Researcher: The binder covers a largely helical, mostly nonpolar face of a Rap1a/Tai family immunity protein from Pelagibacterium sp.

The target sequence, possibly a single domain, is MDGNELHQECESYSPACWGFVAGVADALESIAGSAIPHTCRPLEVELRQVVDLAKNTLAENPAQRHRAAFNILAEAFAETWPCR

The starting minibinder, 70 residues long, is MKKIFEGSDGEVVSSDELKELLNEDDGESFVRKIGDNYFLTKVKIDKNGRLEIFVAPISKEEAEELLKSR

The predicted pose of the binder on its target:
């Protein structure tokens, strides 16, 4: 899935948008293959806020939408919620 | 960190496609409820540390079956 496809899904807050965005966020917070998570999202952050960040990132960066959606979101989430 | 994200990928797949991936004993899987919808996420890590994620919409019944198989 590239950023164009995810952008289309997230404009309507489709189930695919919610599911993919949540899945990426969960994967980045897991320790699979690492003892350190890739992001450190505060417990107070709601899933809707995570989805809104993804939606805004895609909307604001049309030149990047050809990239894999995972990479776009991972960079945005890591920048917003760094560990340390 | 830049190289770890480059080459990593994610896909929305059907529940049938994801069930085949669940037979593989690599990575982690998660079941998450969002509103009235259920999603299954499979995370795989290749030998280079690149992430592959697969997300599928699943039914409530499928989610319950997956939890029973644990």

Modeller: The binder lays its strands across that face. Every structure and binding outcome here is a prediction, with no experimental affinity data behind it. Each round changes binder residues and is compared with the working design, the best so far.

Researcher: Could you say whether S8E with I34N is favourable for binding?

Modeller: No, it is predicted to be unfavourable and is dropped. Loop residue S8 lies against target F70, and I34, on the second strand, against target W18 and L47. Polar asparagine may suit that greasy patch poorly, but the variant's placement is too uncertain to tell.

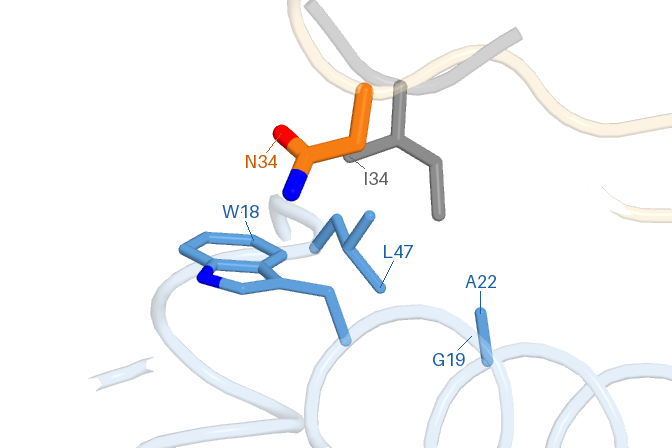
I34N beside target W18 and L47, with the old side chain gray, the new one orange and target residues blue. Throughout, dashed lines are the polar contacts of just the one model drawn; a bond that most other predictions lack is treated as absent in the text.

Researcher: True or false: V12I with V55K would favour binding.

Modeller: False; the prediction is far worse. On the first strand, V12 meets target M1 and F20; on the fourth, V55 covers target G19 and F20. No reliable pose emerges, though burying lysine's charge there would plausibly be costly.

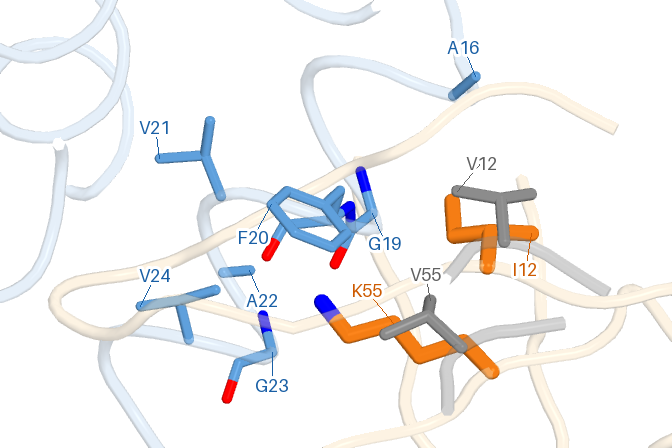
V55K and V12I, laid onto the earlier design's pose, near target A16, G19 and F20.

Researcher: Briefly: V43S and binding?

Modeller: Essentially no predicted effect, so valine stays. V43, on the third strand, rests against target A27, which the smaller serine only grazes. That contact seems to contribute little.

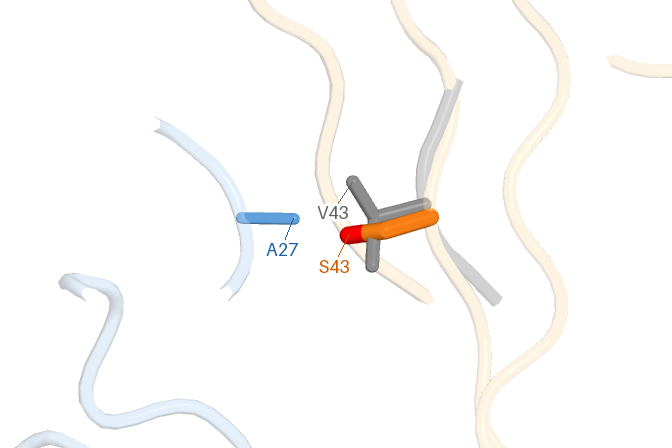
V43S beside target A27.

Researcher: Is R32Y with I45R a favourable change?

Modeller: No, it is predicted to be strongly unfavourable. Second-strand R32 forms a salt bridge with target D26, despite the like charge of target R41 nearby, while third-strand I45 skims target A32. Tyrosine cannot supply that charge pairing, but without a dependable pose neither change can be singled out.

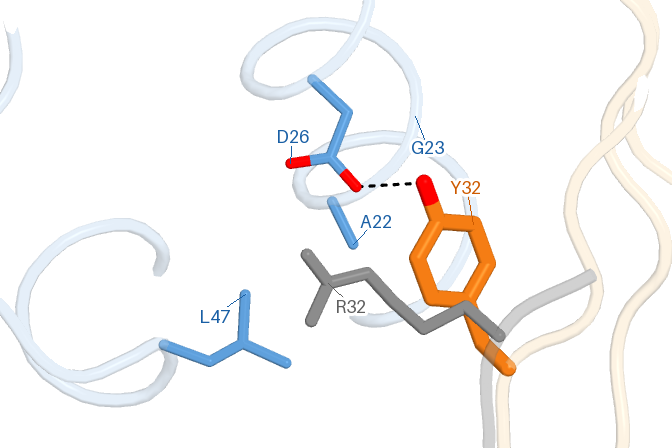
R32Y near target A22, D26 and L47.

Researcher: True or false: E11P with N37G would help.

Modeller: False; modelled binding is much poorer. First-strand E11 touches target M1 and hydrogen-bonds to its backbone, while third-strand N37 just reaches target P15. Proline lacks an amide hydrogen and can distort a strand, and glycine adds flexibility. Either could matter, and the variant cannot be placed with confidence.

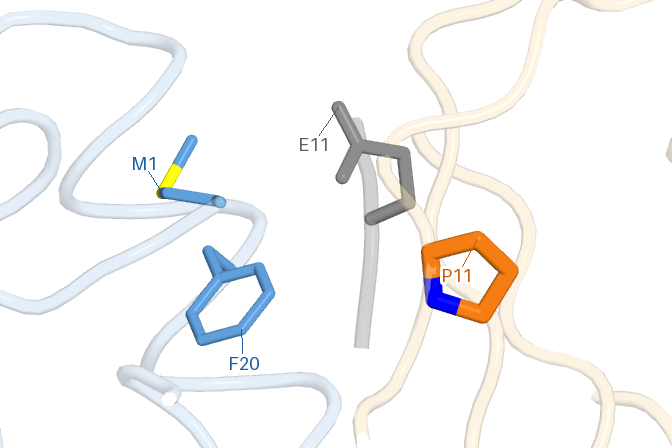
E11P near target M1 and F20.

Researcher: D9S with V12I, and binding?

Modeller: They improve it in the prediction and enter the working design. I12 keeps target M1 and F20 and also reaches A16, perhaps filling spare room. On the same strand, D9 brushes target M1, A68 and F70, and serine only F70. Binder E28 gains a hydrogen bond to target S30, while binder E11 stops resting against M1. Credit cannot be divided, but the result points to V55K as the earlier pair's problem.

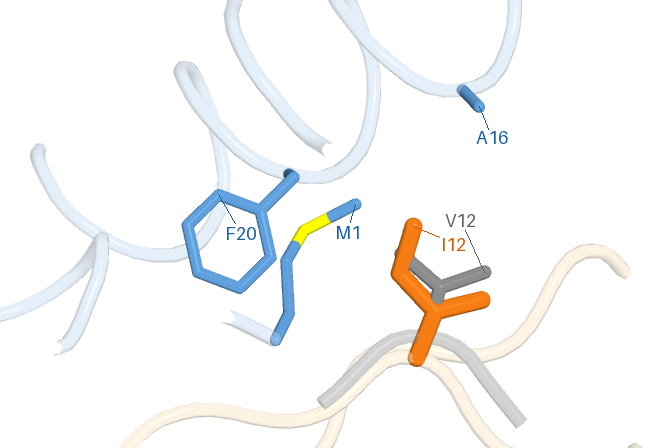
V12I beside target M1, A16 and F20.

Researcher: Could you say whether I53L with P57L is favourable?

Modeller: Yes, it is predicted to be, and both carry forward. Both sit on the fourth strand. In the working design, I53 meets target A27 and F70; leucine meets F20, G23, V24 and F70. Its different branching may fit better over the hollow that glycine leaves. Position 57 makes no lasting target contact either way, though an indirect contribution remains possible.

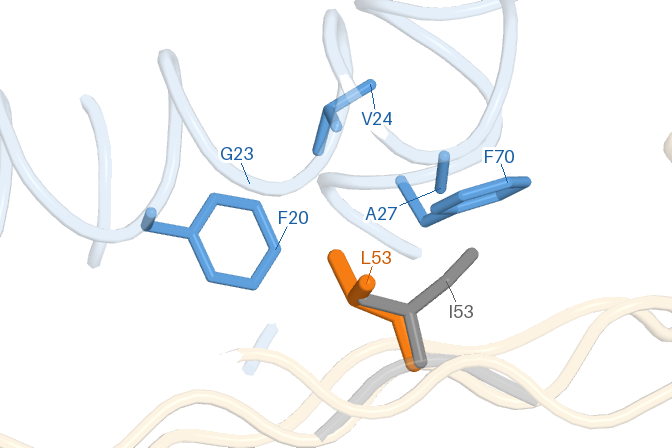
I53L among target F20, G23, V24, A27 and F70.

Researcher: True or false: F5Y with L51I would favour binding.

Modeller: False; predicted binding is about unchanged, so neither is kept. Loop residue F5 nestles among target L28, H38, A74, E75 and A78. Tyrosine adds a hydrogen bond to H38 and contact with N71, but loses A78. Fourth-strand position 51 holds target F70 either way, and binder F30 leaves target D26. Gains and losses may cancel.

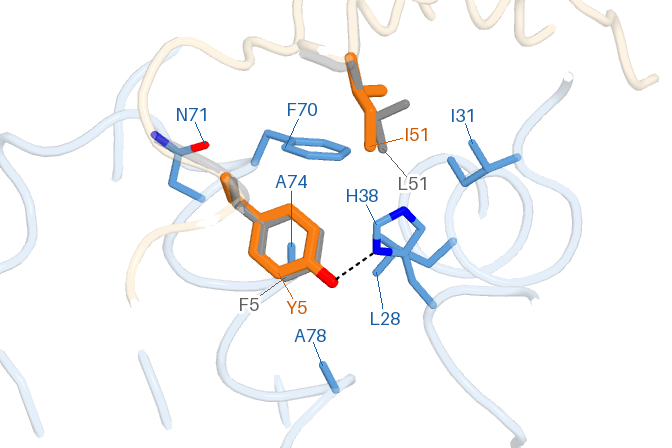
F5Y and L51I near target L28, H38, F70 and A74.

Researcher: Briefly: F5Y with I34R?

Modeller: They impair predicted binding. Here Y5 loses target L28, and R34 retains target W18 but loses L47. New contacts elsewhere, including binder R32 with target A22, apparently do not compensate. Charge in a nonpolar patch is a plausible cause, though tyrosine may share the blame.

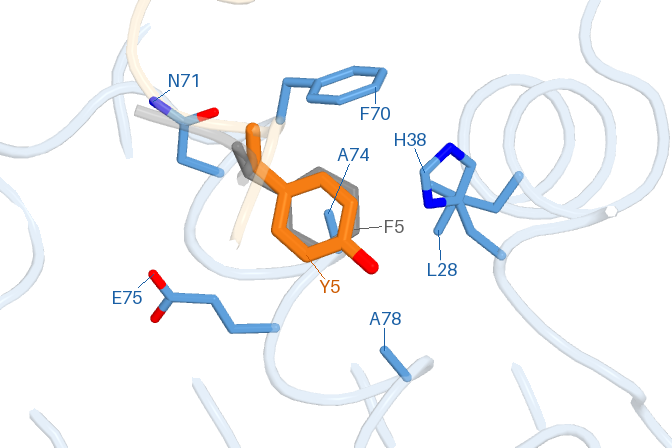
F5Y near target L28, H38, A74 and A78.

Researcher: Is I4L favourable?

Modeller: It is computed to be neutral, and isoleucine stays. Neither side chain at this loop position keeps a hold on the target, which fits the result.

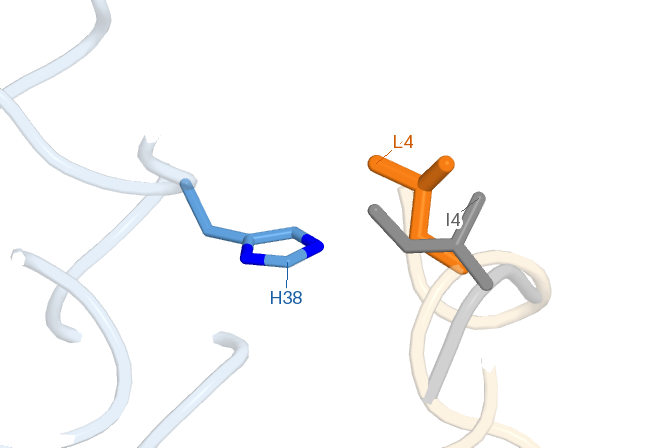
I4L near target H38.

Researcher: True or false: E28P would favour binding.

Modeller: True, by prediction, and it joins the working design. This loop residue gives up its hydrogen bond to target S30 and stays against target A32. The contacts do not explain the gain; proline may stiffen the loop in a useful shape.

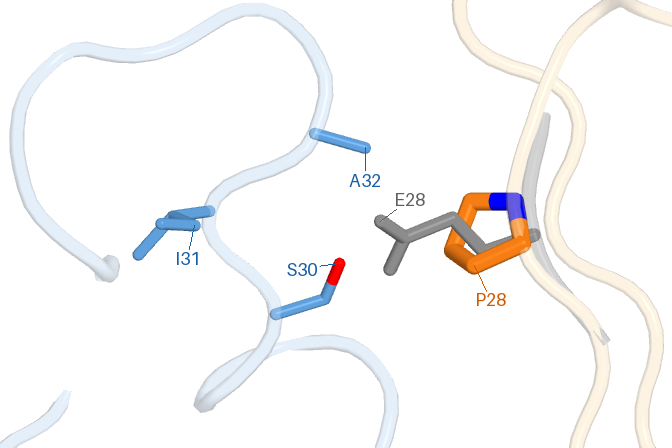
E28P beside target S30, I31 and A32.

Researcher: S9N with F39Y, and binding?

Modeller: They impair it in the model. Third-strand F39 covers target P15 and G19, and tyrosine keeps both while adding a hydrogen bond to the P15 backbone. N9 lightly touches target A68 as well as F70. However, binder F5 shifts from target L28, H38 and A78 toward P37, which may outweigh the new bond.

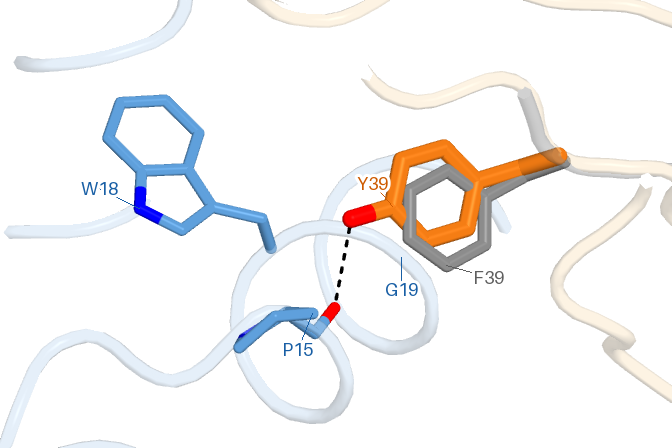
F39Y beside target P15, W18 and G19.

Researcher: Could you say whether S9E alone is favourable?

Modeller: No, it is predicted to be unfavourable. Glutamate only grazes target A68 and F70, yet binder F5 again leaves target L28, H38 and A78. Serine appears in better designs than aspartate, asparagine or glutamate here, so a small side chain may help the neighbouring loop settle.

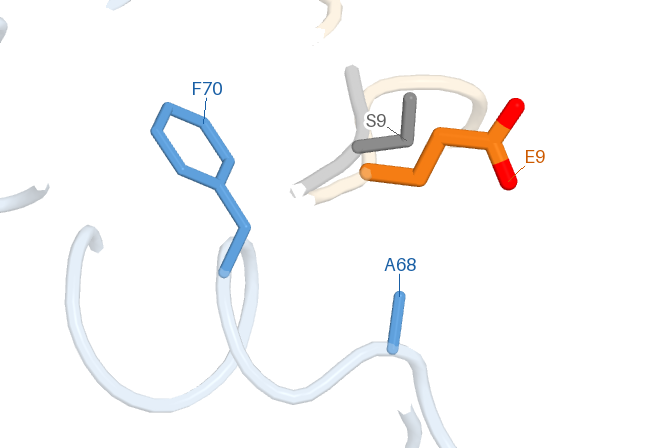
S9E near target A68 and F70.

Researcher: True or false: F5Y with E6M would help.

Modeller: False; binding is expected to weaken. Y5 loses the ring's contacts with target L28, H38, A74, E75 and A78, and has just a backbone hydrogen bond to N71. Next along the loop, methionine loses E6's faint touch on N71. Unseating the ring is a likely cost, though either change could cause it.

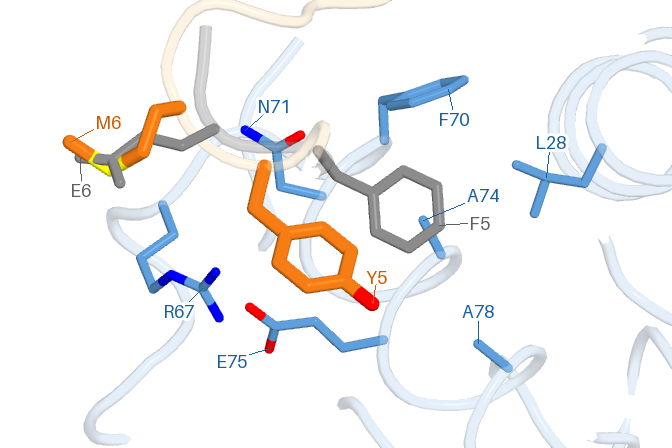
F5Y and E6M near target L28, N71, A74 and A78.

Researcher: Briefly: I4E with L53H?

Modeller: They impair predicted binding severely. I4 skims target H38, whereas glutamate lies against target P37. H53 keeps leucine's neighbours, target F20, G23, V24 and F70, but puts polar nitrogens among them, probably at a cost in lost hydration. Binder F5 also loses target H38, so histidine may not be the whole explanation.

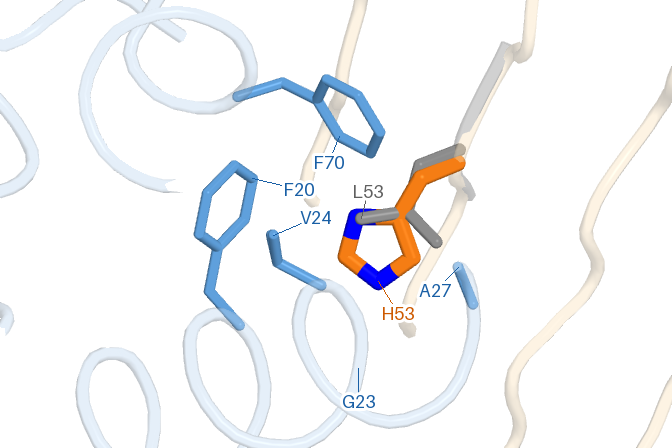
L53H among target F20, G23, V24 and F70.

Researcher: Is S8E with I12L favourable?

Modeller: No, the prediction is strongly unfavourable. E8 extends beyond target F70 to I36 and N71, but L12 loses target A16, and binder F5 slips off target L28 and H38. Both variants carrying S8E fare worse, suggesting that a long, charged side chain fits badly, although it never appears alone.

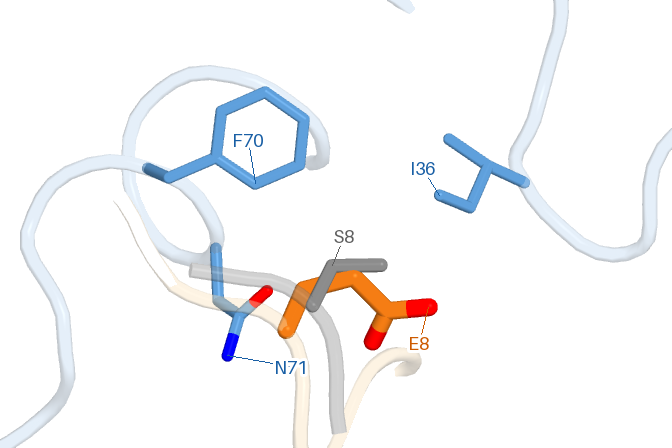
S8E beside target I36, F70 and N71.

Researcher: True or false: N23K with L51I would favour binding.

Modeller: True in the model, and both are carried forward. Position 23, in the binder's helix, has no persistent target contact either way, and I51 meets target F70 as leucine does. Binder F30 gains target S30 and binder R32 gains target A22, while binder P28 and I45 leave target A32 and binder T41 leaves target G23. These trades offer no clear explanation, and neither change is isolated.

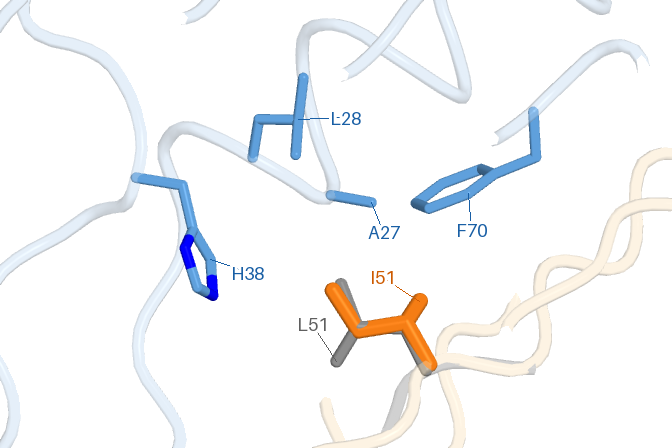
L51I near target A27, L28, H38 and F70.

Researcher: I34L with V55A, and binding?

Modeller: They greatly impair it in the prediction, so the working design stands. L34 keeps target W18 but loses L47, as arginine does, so being nonpolar may not suffice there. Alanine seems too short to reach target G19 and F20 as V55 does. Either loss could matter.

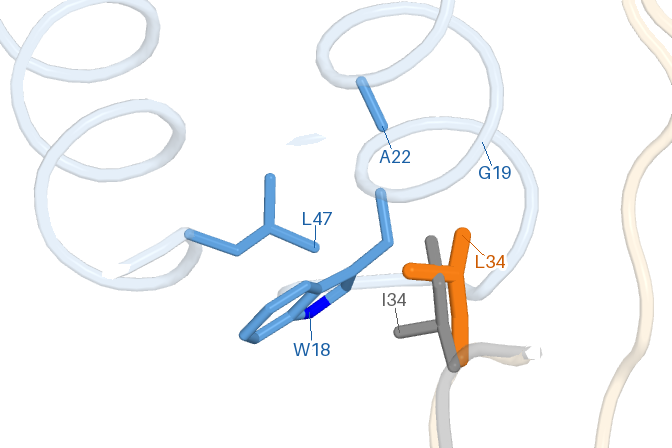
I34L near target W18, A22 and L47.

Researcher: Which design comes out best overall?

Modeller: The one carrying D9S, V12I, N23K, E28P, L51I, I53L and P57L. It has a confidently modelled interface and is predicted to bind far better than the starting design.

Its sequence is MKKIFEGSSGEIVSSDELKELLKEDDGPSFVRKIGDNYFLTKVKIDKNGRIELFVALISKEEAEELLKSR

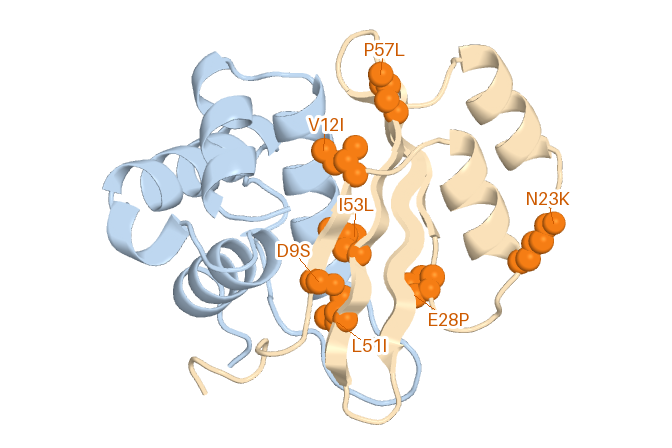
The whole final complex, with the target pale blue, the binder pale orange and side chains that differ from the start as orange spheres.

Researcher: What does this target want from a binder?

Modeller: The predictions favour closely fitting nonpolar side chains over the target helix that carries G19, F20 and G23. On the binder, that means isoleucine at 12, leucine at 53, valine at 55 and phenylalanine at 39, with isoleucine at 34 spanning target W18 and L47. Binder F5 fits among target L28, H38, A74 and A78, and a branched nonpolar residue at 51 covers target F70.

Around that core, the favoured design keeps binder R32 paired with target D26, binder G10 and E11 hydrogen-bonded to the target's M1 backbone, small serines at 8 and 9, and proline at 28. Binder position 4 tolerates leucine, and 43 tolerates serine.

The predictions argue against polar or charged residues at binder 34, 53 and 55, shrinking 55, proline at 11, glutamate at 8 or 9, and changes that unseat F5. Most of those warnings come from paired changes, so they are inferences. An extra hydrogen bond is no guarantee of better predicted binding when nonpolar contacts are lost with it.